Replacements in a nanobody modelled against an acyl carrier protein

The target, an acyl carrier protein from Eubacteriales: MALLQLTCNIYGIRMNTVDERLKTIILSTMRIGIDLEDIEEETDLINDLLFDSIQVLRLISRIEEEFAITIENEDSLVELVQNYGLLKGFIEKTVTGDSRC

The starting binder, a nanobody of 120 residues: EVQLVESGGGLVQAGGSLRLSCAASGFTISGFTMYWYRQAPGKEREWVAAINTGGNTNYADSVKGRFTISRDNSKNTVYLQMNSLKPEDTAVYYCNVYIYPNVYTFRDYWGQGTQVTVSS

The site on the target combined loop residues R31, I32, G33, I34, L50, F51 and D52 with helix residues D38, I46, N47, D48, I54, Q55 and R58, so hydrophobic side chains lay among polar groups and charges of both signs. Residues are numbered sequentially along each chain, without an antibody numbering scheme, and the nanobody's three variable loops are called CDR1, CDR2 and CDR3.

All structures and effects described here were predicted by a model, and none was tested experimentally. Each variant was made from the best sequence so far, called the working design, and compared with it. At first this was the starting binder, which could not be placed on the target with confidence.

T33I+N102D seemed, in the prediction, to enhance affinity greatly. The binder now had a defined pose, with I33 in CDR1 resting against target L50 and D52, while D102 in CDR3 made no lasting contact. A hydrophobic isoleucine is a plausible partner for a leucine, but neither replacement was tried alone, so the credit could not be divided. Both entered the working design.

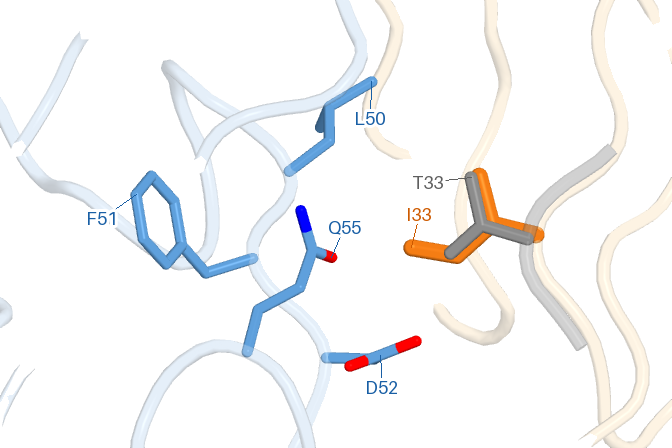
T33I beside target L50, F51, D52 and Q55, with the old side chain in gray, the new one in orange and target residues in blue. Each close-up shows one of several predicted models, with close polar atoms joined by dashes; the text goes by what most predictions agree on, which may be fewer bonds.

N56S was classified by the model as strongly affinity-reducing. In CDR2, N56 had lain against target N47, and with serine there the binder had no reliable placement. The shorter side chain may have been unable to reach that neighbour. The working design kept N56.

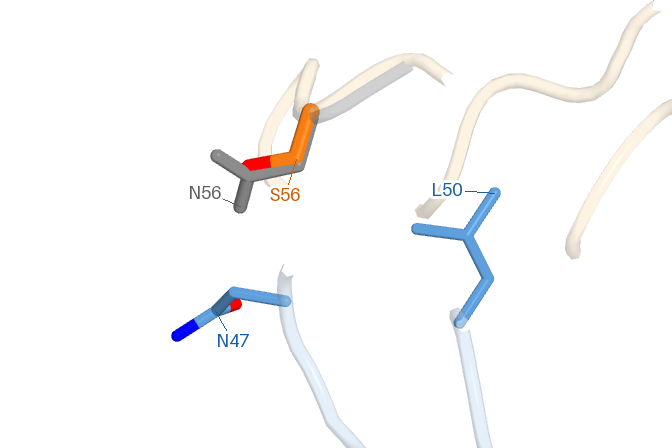
N56S laid onto the earlier design's pose, near target N47 and L50.

Predicted binding strength for the T57I+Y100W variant was far lower than for the working design. T57 in CDR2 had only grazed target L50, whereas Y100 in CDR3 had hydrogen-bonded to target R31 and packed against R31, D52 and I54. No dependable pose remained. Tryptophan is bulkier than tyrosine and lacks its hydroxyl, which could explain the loss, although T57I may have contributed. Both were dropped.

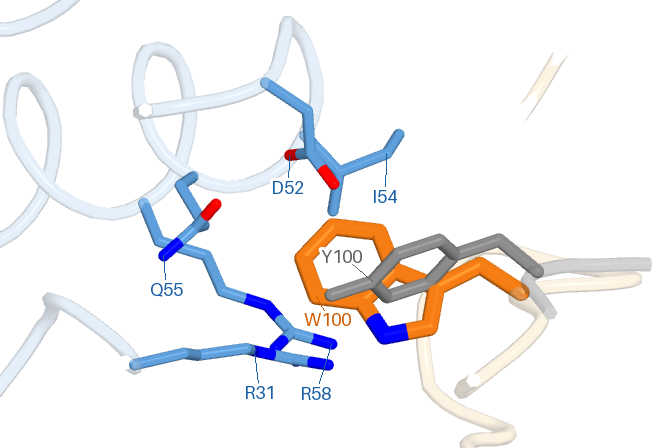
Y100W laid onto the earlier design's pose, among target R31, D52, I54, Q55 and R58.

The F106E variant's affinity for the target was estimated to be higher than that of the working design. F106 in CDR3 had made only glancing contact with target R58, but the glutamate formed salt bridges with both R31 and R58. A negative charge apparently suited these arginines better than a loosely placed aromatic ring. E106 was carried forward.

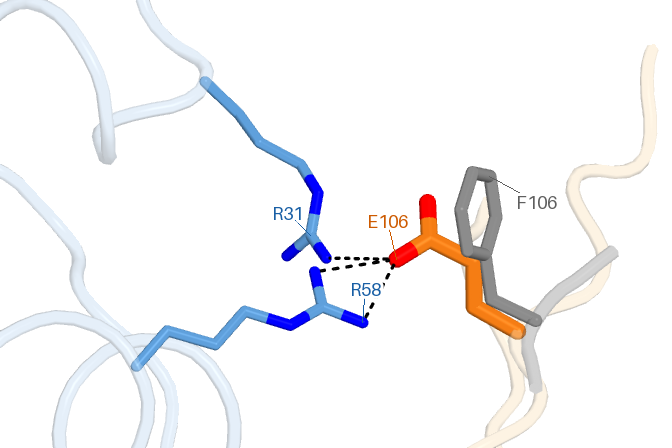
F106E with target R31 and R58.

The model indicated that I33D+A50V greatly weakened the interface. I33 had packed against target L50 and D52, and A50 in CDR2 had brushed target I32 and L50. The variant could not be placed reliably. Aspartate may have been repelled by target D52, and valine may have crowded a space that fitted alanine. Neither was kept.

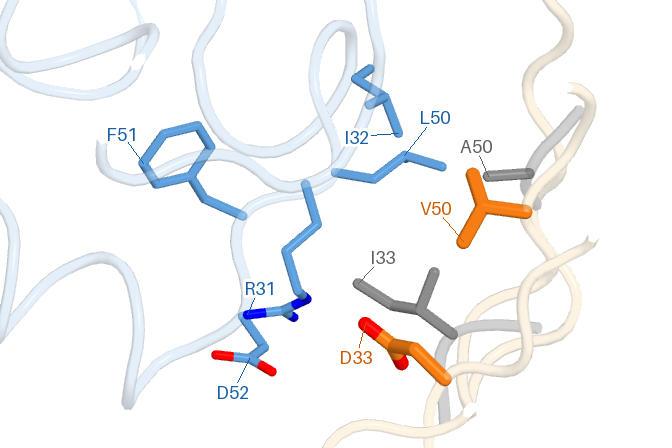
I33D+A50V with target R31, I32, L50, F51 and D52.

With N52T present, the binder's hold on the target was expected to loosen sharply. In CDR2, N52 had hydrogen-bonded to target N47 and rested on L50; threonine preserved only the packing. Nearby, binder I33 lost its contact with target L50 and binder N56 lost target N47, although binder N58 gained a contact with L50. The asparagine's amide thus seemed to help position its neighbours as well, and N52 stayed.

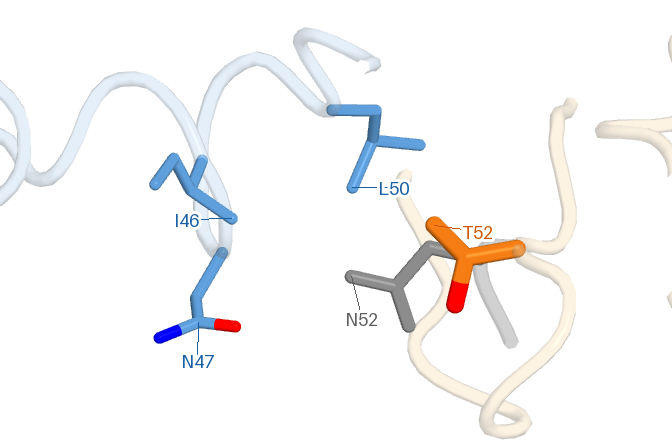
N52T with target I46, N47 and L50.

N56I+V103F seemed to diminish the predicted affinity. I56 kept the contact with target N47 and added L50. In CDR3, V103 had scarcely reached target I54, whereas F103 lay against target L57 and made a backbone hydrogen bond to R58. These added contacts did not explain the decline, and the pair was set aside.

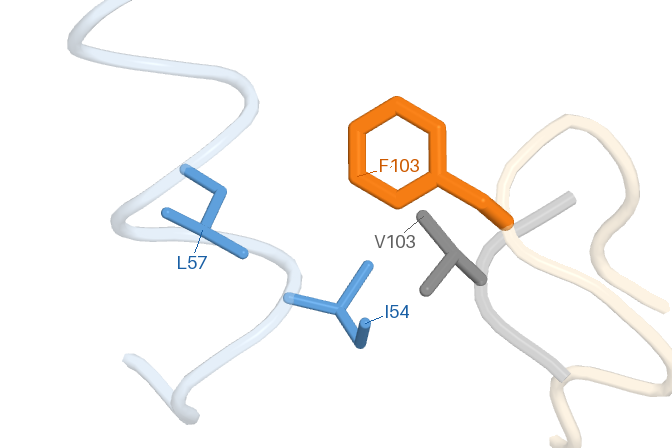
V103F with target I54 and L57.

For Y35Q+N58Y, the computed classification was strongly affinity-reducing. Y35 in CDR1 had leaned on target R31, while N58 in CDR2 had packed against target I32 and hydrogen-bonded to the backbone of D48. The variant had no convincing pose and was discarded. Either removing the ring beside the arginine or exchanging a compact amide for a large ring could have been responsible.

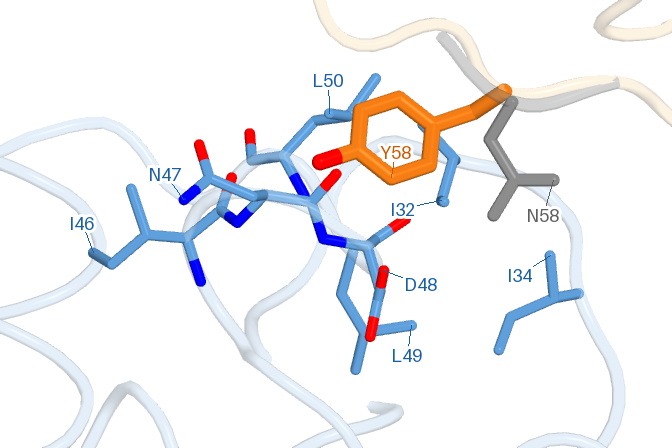
N58Y laid onto the earlier design's pose, near target I32, I34, N47, D48 and L50.

Modelled binding strength for the I33G+N58R variant fell far below that of the working design. Glycine removed the side chain that had met target L50 and D52, and a long, charged arginine was probably a poor substitute for the amide bonded to the backbone of target D48. The binder's placement became uncertain, and neither replacement was adopted.

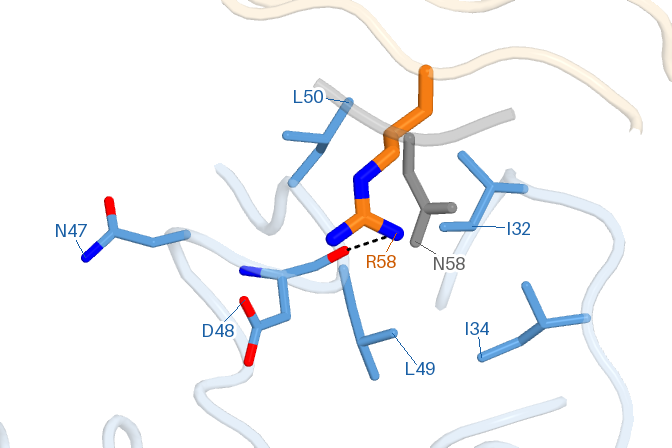
N58R near target I32, I34, N47, D48 and L50.

The I51L+Y100L variant's affinity was estimated to be far lower than that of the working design. Position 51 in CDR2 only skimmed target L50 with either side chain. At position 100, leucine still met target I54 but lost the tyrosine's packing and hydrogen bonds with both R31 and D52. This suggested that hydrophobic contact alone was insufficient there, though an effect of I51L could not be excluded. The working design was unchanged.

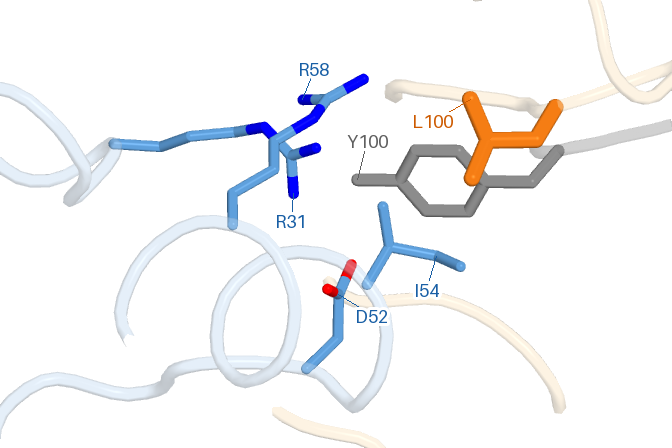
Y100L with target R31, D52, I54 and R58.

According to the model, Y98R+Y100A weakened the interface. Y98 in CDR3 had lain against target R31; arginine kept that contact but brought two positive charges together. A100 retained just a light touch on target I54, without the hydrogen bonds to R31 and D52. Repulsion and lost bonding were both plausible costs, and the two tyrosines were retained.

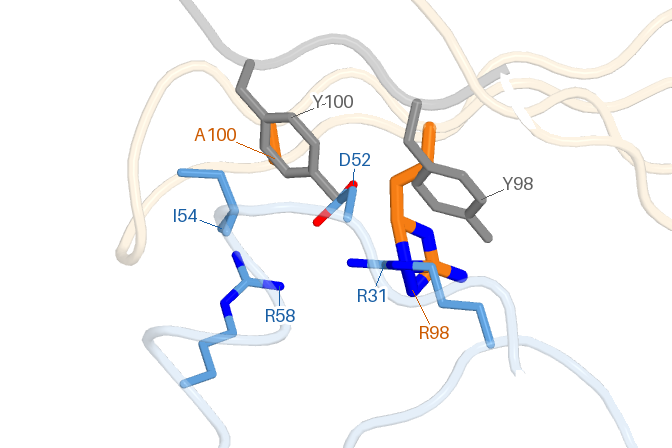
Y98R+Y100A with target R31, D52, I54 and R58.

Once Y35E+N52M was present, the binder's hold was predicted to loosen greatly. The nanobody took up a different pose. E35 hydrogen-bonded to target S28, where Y35 had met R31, and M52 lay against target R62 and E66, where N52 had engaged N47 and L50. The new contacts apparently did not make up for the old arrangement, and the variant was rejected.

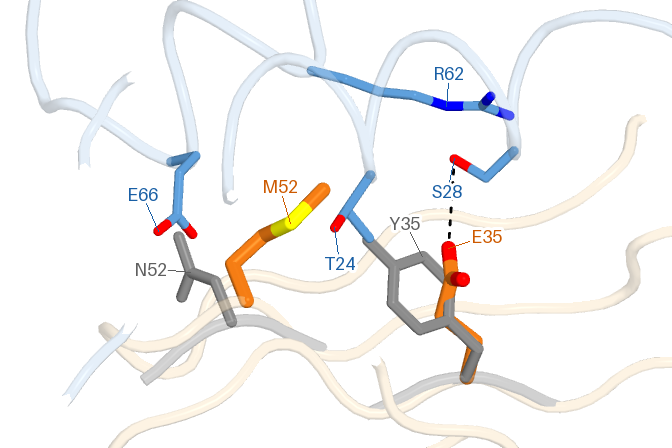
Y35E+N52M with the old binder laid onto the new pose, near target T24, S28, R62 and E66.

A50F+Y100G seemed to diminish the computed affinity severely. A large ring replaced the methyl group beside target I32 and L50, while glycine removed the side chain that had engaged target R31, D52 and I54. No trustworthy pose emerged. Crowding at one position, a gap at the other, or both could account for this, and neither change was kept.

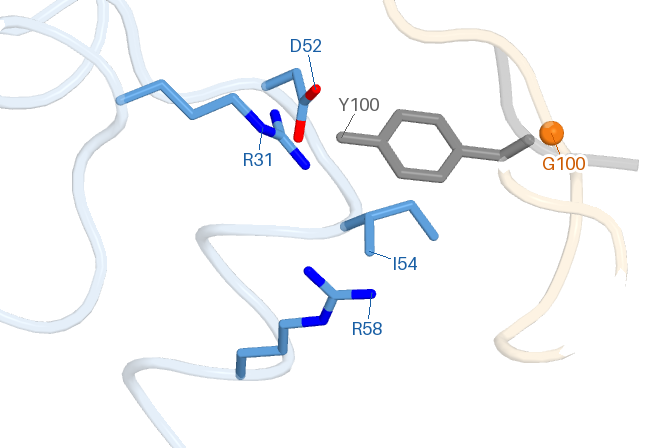
Y100G laid onto the earlier design's pose, near target R31, D52, I54 and R58.

The prediction classed I33K+N52V as strongly affinity-reducing. Valine could not supply the side-chain hydrogen bond to target N47, and lysine put a charge where isoleucine had rested on target L50 and D52. Lysine could in principle pair with that aspartate, but the variant had no settled pose in which to see such a pairing. It was dropped.

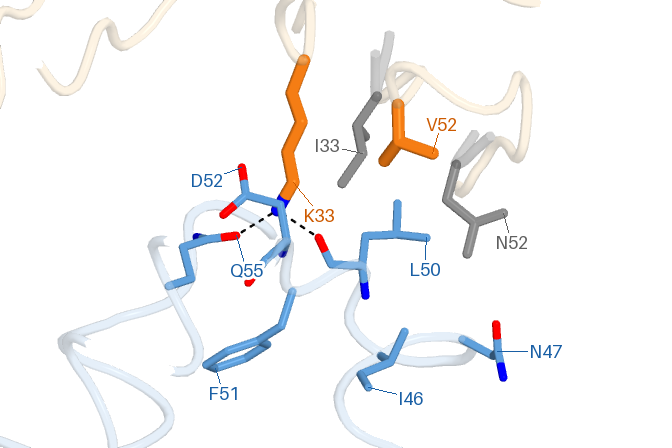
I33K+N52V with target I46, N47, L50, F51, D52 and Q55.

Predicted binding strength for the M34P+D108E variant was higher than for the working design. Neither position 34 in CDR1 nor position 108 in CDR3 touched the target consistently, before or after. Elsewhere, binder Y35 gained packing against target I32, and binder N52 gained a hydrogen bond to the backbone of target I46. Meanwhile, binder I33 stopped packing against target L50, and Y100 against target R31. Proline restricts the backbone and might have adjusted how the loops sat, but the effect could not be assigned to either replacement. Both joined the working design.

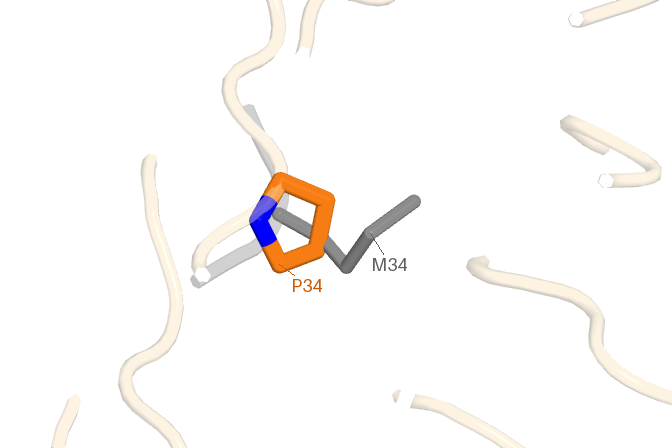
M34P, with no target residue close enough to be drawn.

The Y100R variant's affinity was estimated to be lower than that of the working design. Arginine kept the packing against target I54 and formed a salt bridge with D52, but it lost the hydrogen bond to target R31 and brought its charge close to R31 and R58. Those costs probably outweighed the new ion pair, and Y100 stayed.

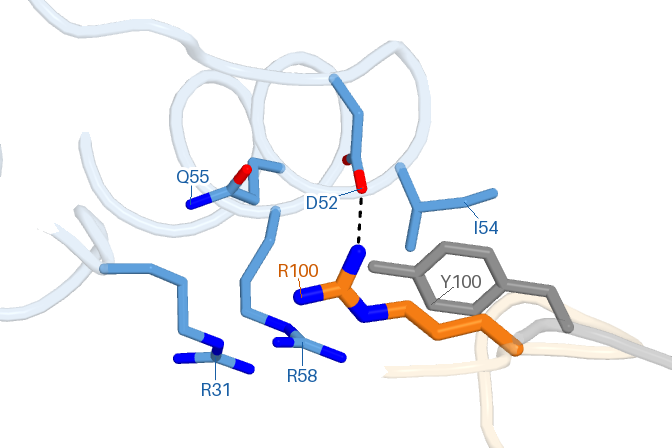
Y100R with target R31, D52, I54, Q55 and R58.

The model suggested that I51G+Y98G weakened the interface greatly. Position 51 remained at the fringe of target L50, while G98 hardly reached target R31, where the ring had packed. Binder N52 lost its hydrogen bond to target N47, Y100 lost its bond to target D52, and I33 moved from target D52 to L50. New contacts from binder N96 to target R31 and from V103 to target L57 did not appear to compensate. The two glycines may have left the loops less well supported, and they were not adopted.

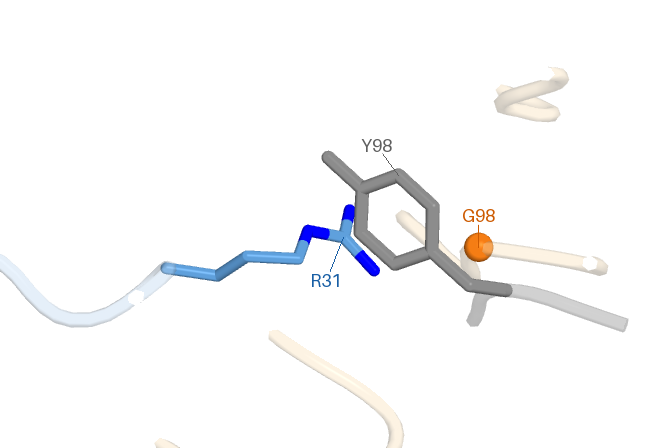
Y98G with target R31.

With A50S in place, the binder's hold was expected to loosen. Serine, like alanine, only brushed target I32 and L50, so the contacts did not explain the result. One possibility was that a hydroxyl was poorly accommodated beside two hydrophobic side chains. The working design kept A50.

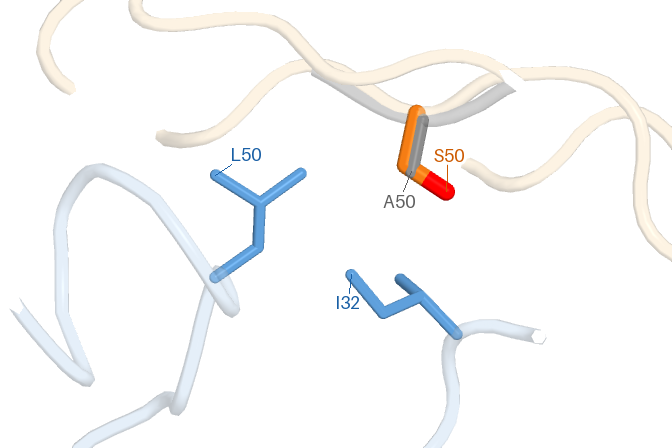
A50S with target I32 and L50.

Y100K seemed to diminish the predicted affinity greatly. Lysine formed a salt bridge with target D52 and lay against I54, but it put a positive charge near target R31 in place of the hydrogen bond, and the pose shifted. As with arginine, attraction to the aspartate apparently could not replace a neutral tyrosine that bonded to residues of both charges. The variant was discarded.

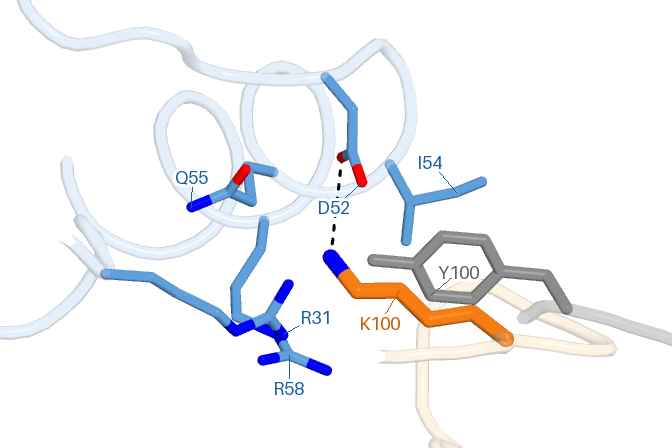
Y100K with target R31, D52, I54, Q55 and R58.

The best design overall carried T33I+M34P+N102D+F106E+D108E. It was predicted to bind far better than the starting nanobody, and its interface was modelled with confidence.

Its sequence was: EVQLVESGGGLVQAGGSLRLSCAASGFTISGFIPYWYRQAPGKEREWVAAINTGGNTNYADSVKGRFTISRDNSKNTVYLQMNSLKPEDTAVYYCNVYIYPDVYTEREYWGQGTQVTVSS

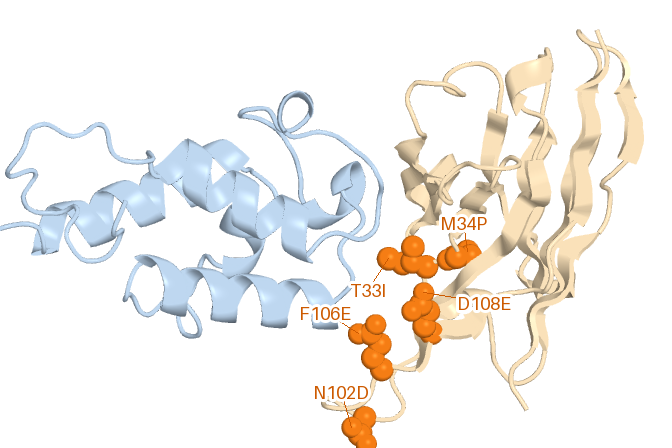
The whole final complex, with the target in pale blue, the binder in pale orange and the side chains that differ from the start as orange spheres.

Taken together, the predictions favored a binder that surrounded target R31 with aromatic rings, hydrogen-bonding groups and a negative charge. Binder Y35 and Y98 lay against that arginine, framework Y37 bonded to its backbone, and E106 paired with both it and target R58, the only gain traced to a single replacement. Position 100 was best served by tyrosine, which bonded to target R31 and D52 while resting on I54; every variant that replaced it fared worse.

Along target I46 to L50, the predictions favored compact amides in CDR2. Binder N52 bonded to target N47 and the backbone of I46, N56 rested on target N47, and N58 bonded to the backbone of target D48. Single replacements supported the first two, whereas N58 was changed only in pairs. Isoleucine at binder position 33, finally packed against target D52, also had support only from paired changes, as did P34, D102 and E108. Framework W47 covered target I32, G33 and I34, and framework D61 sat near the like charge of target D38, but neither was varied.

The changes to avoid, on these predictions, were positive charges near target R31, loss of the tyrosines around it, and exchanges of the CDR2 asparagines even for small polar residues. Variants with a charge or glycine at binder position 33, or a larger or more polar residue than alanine at position 50, were also disfavored.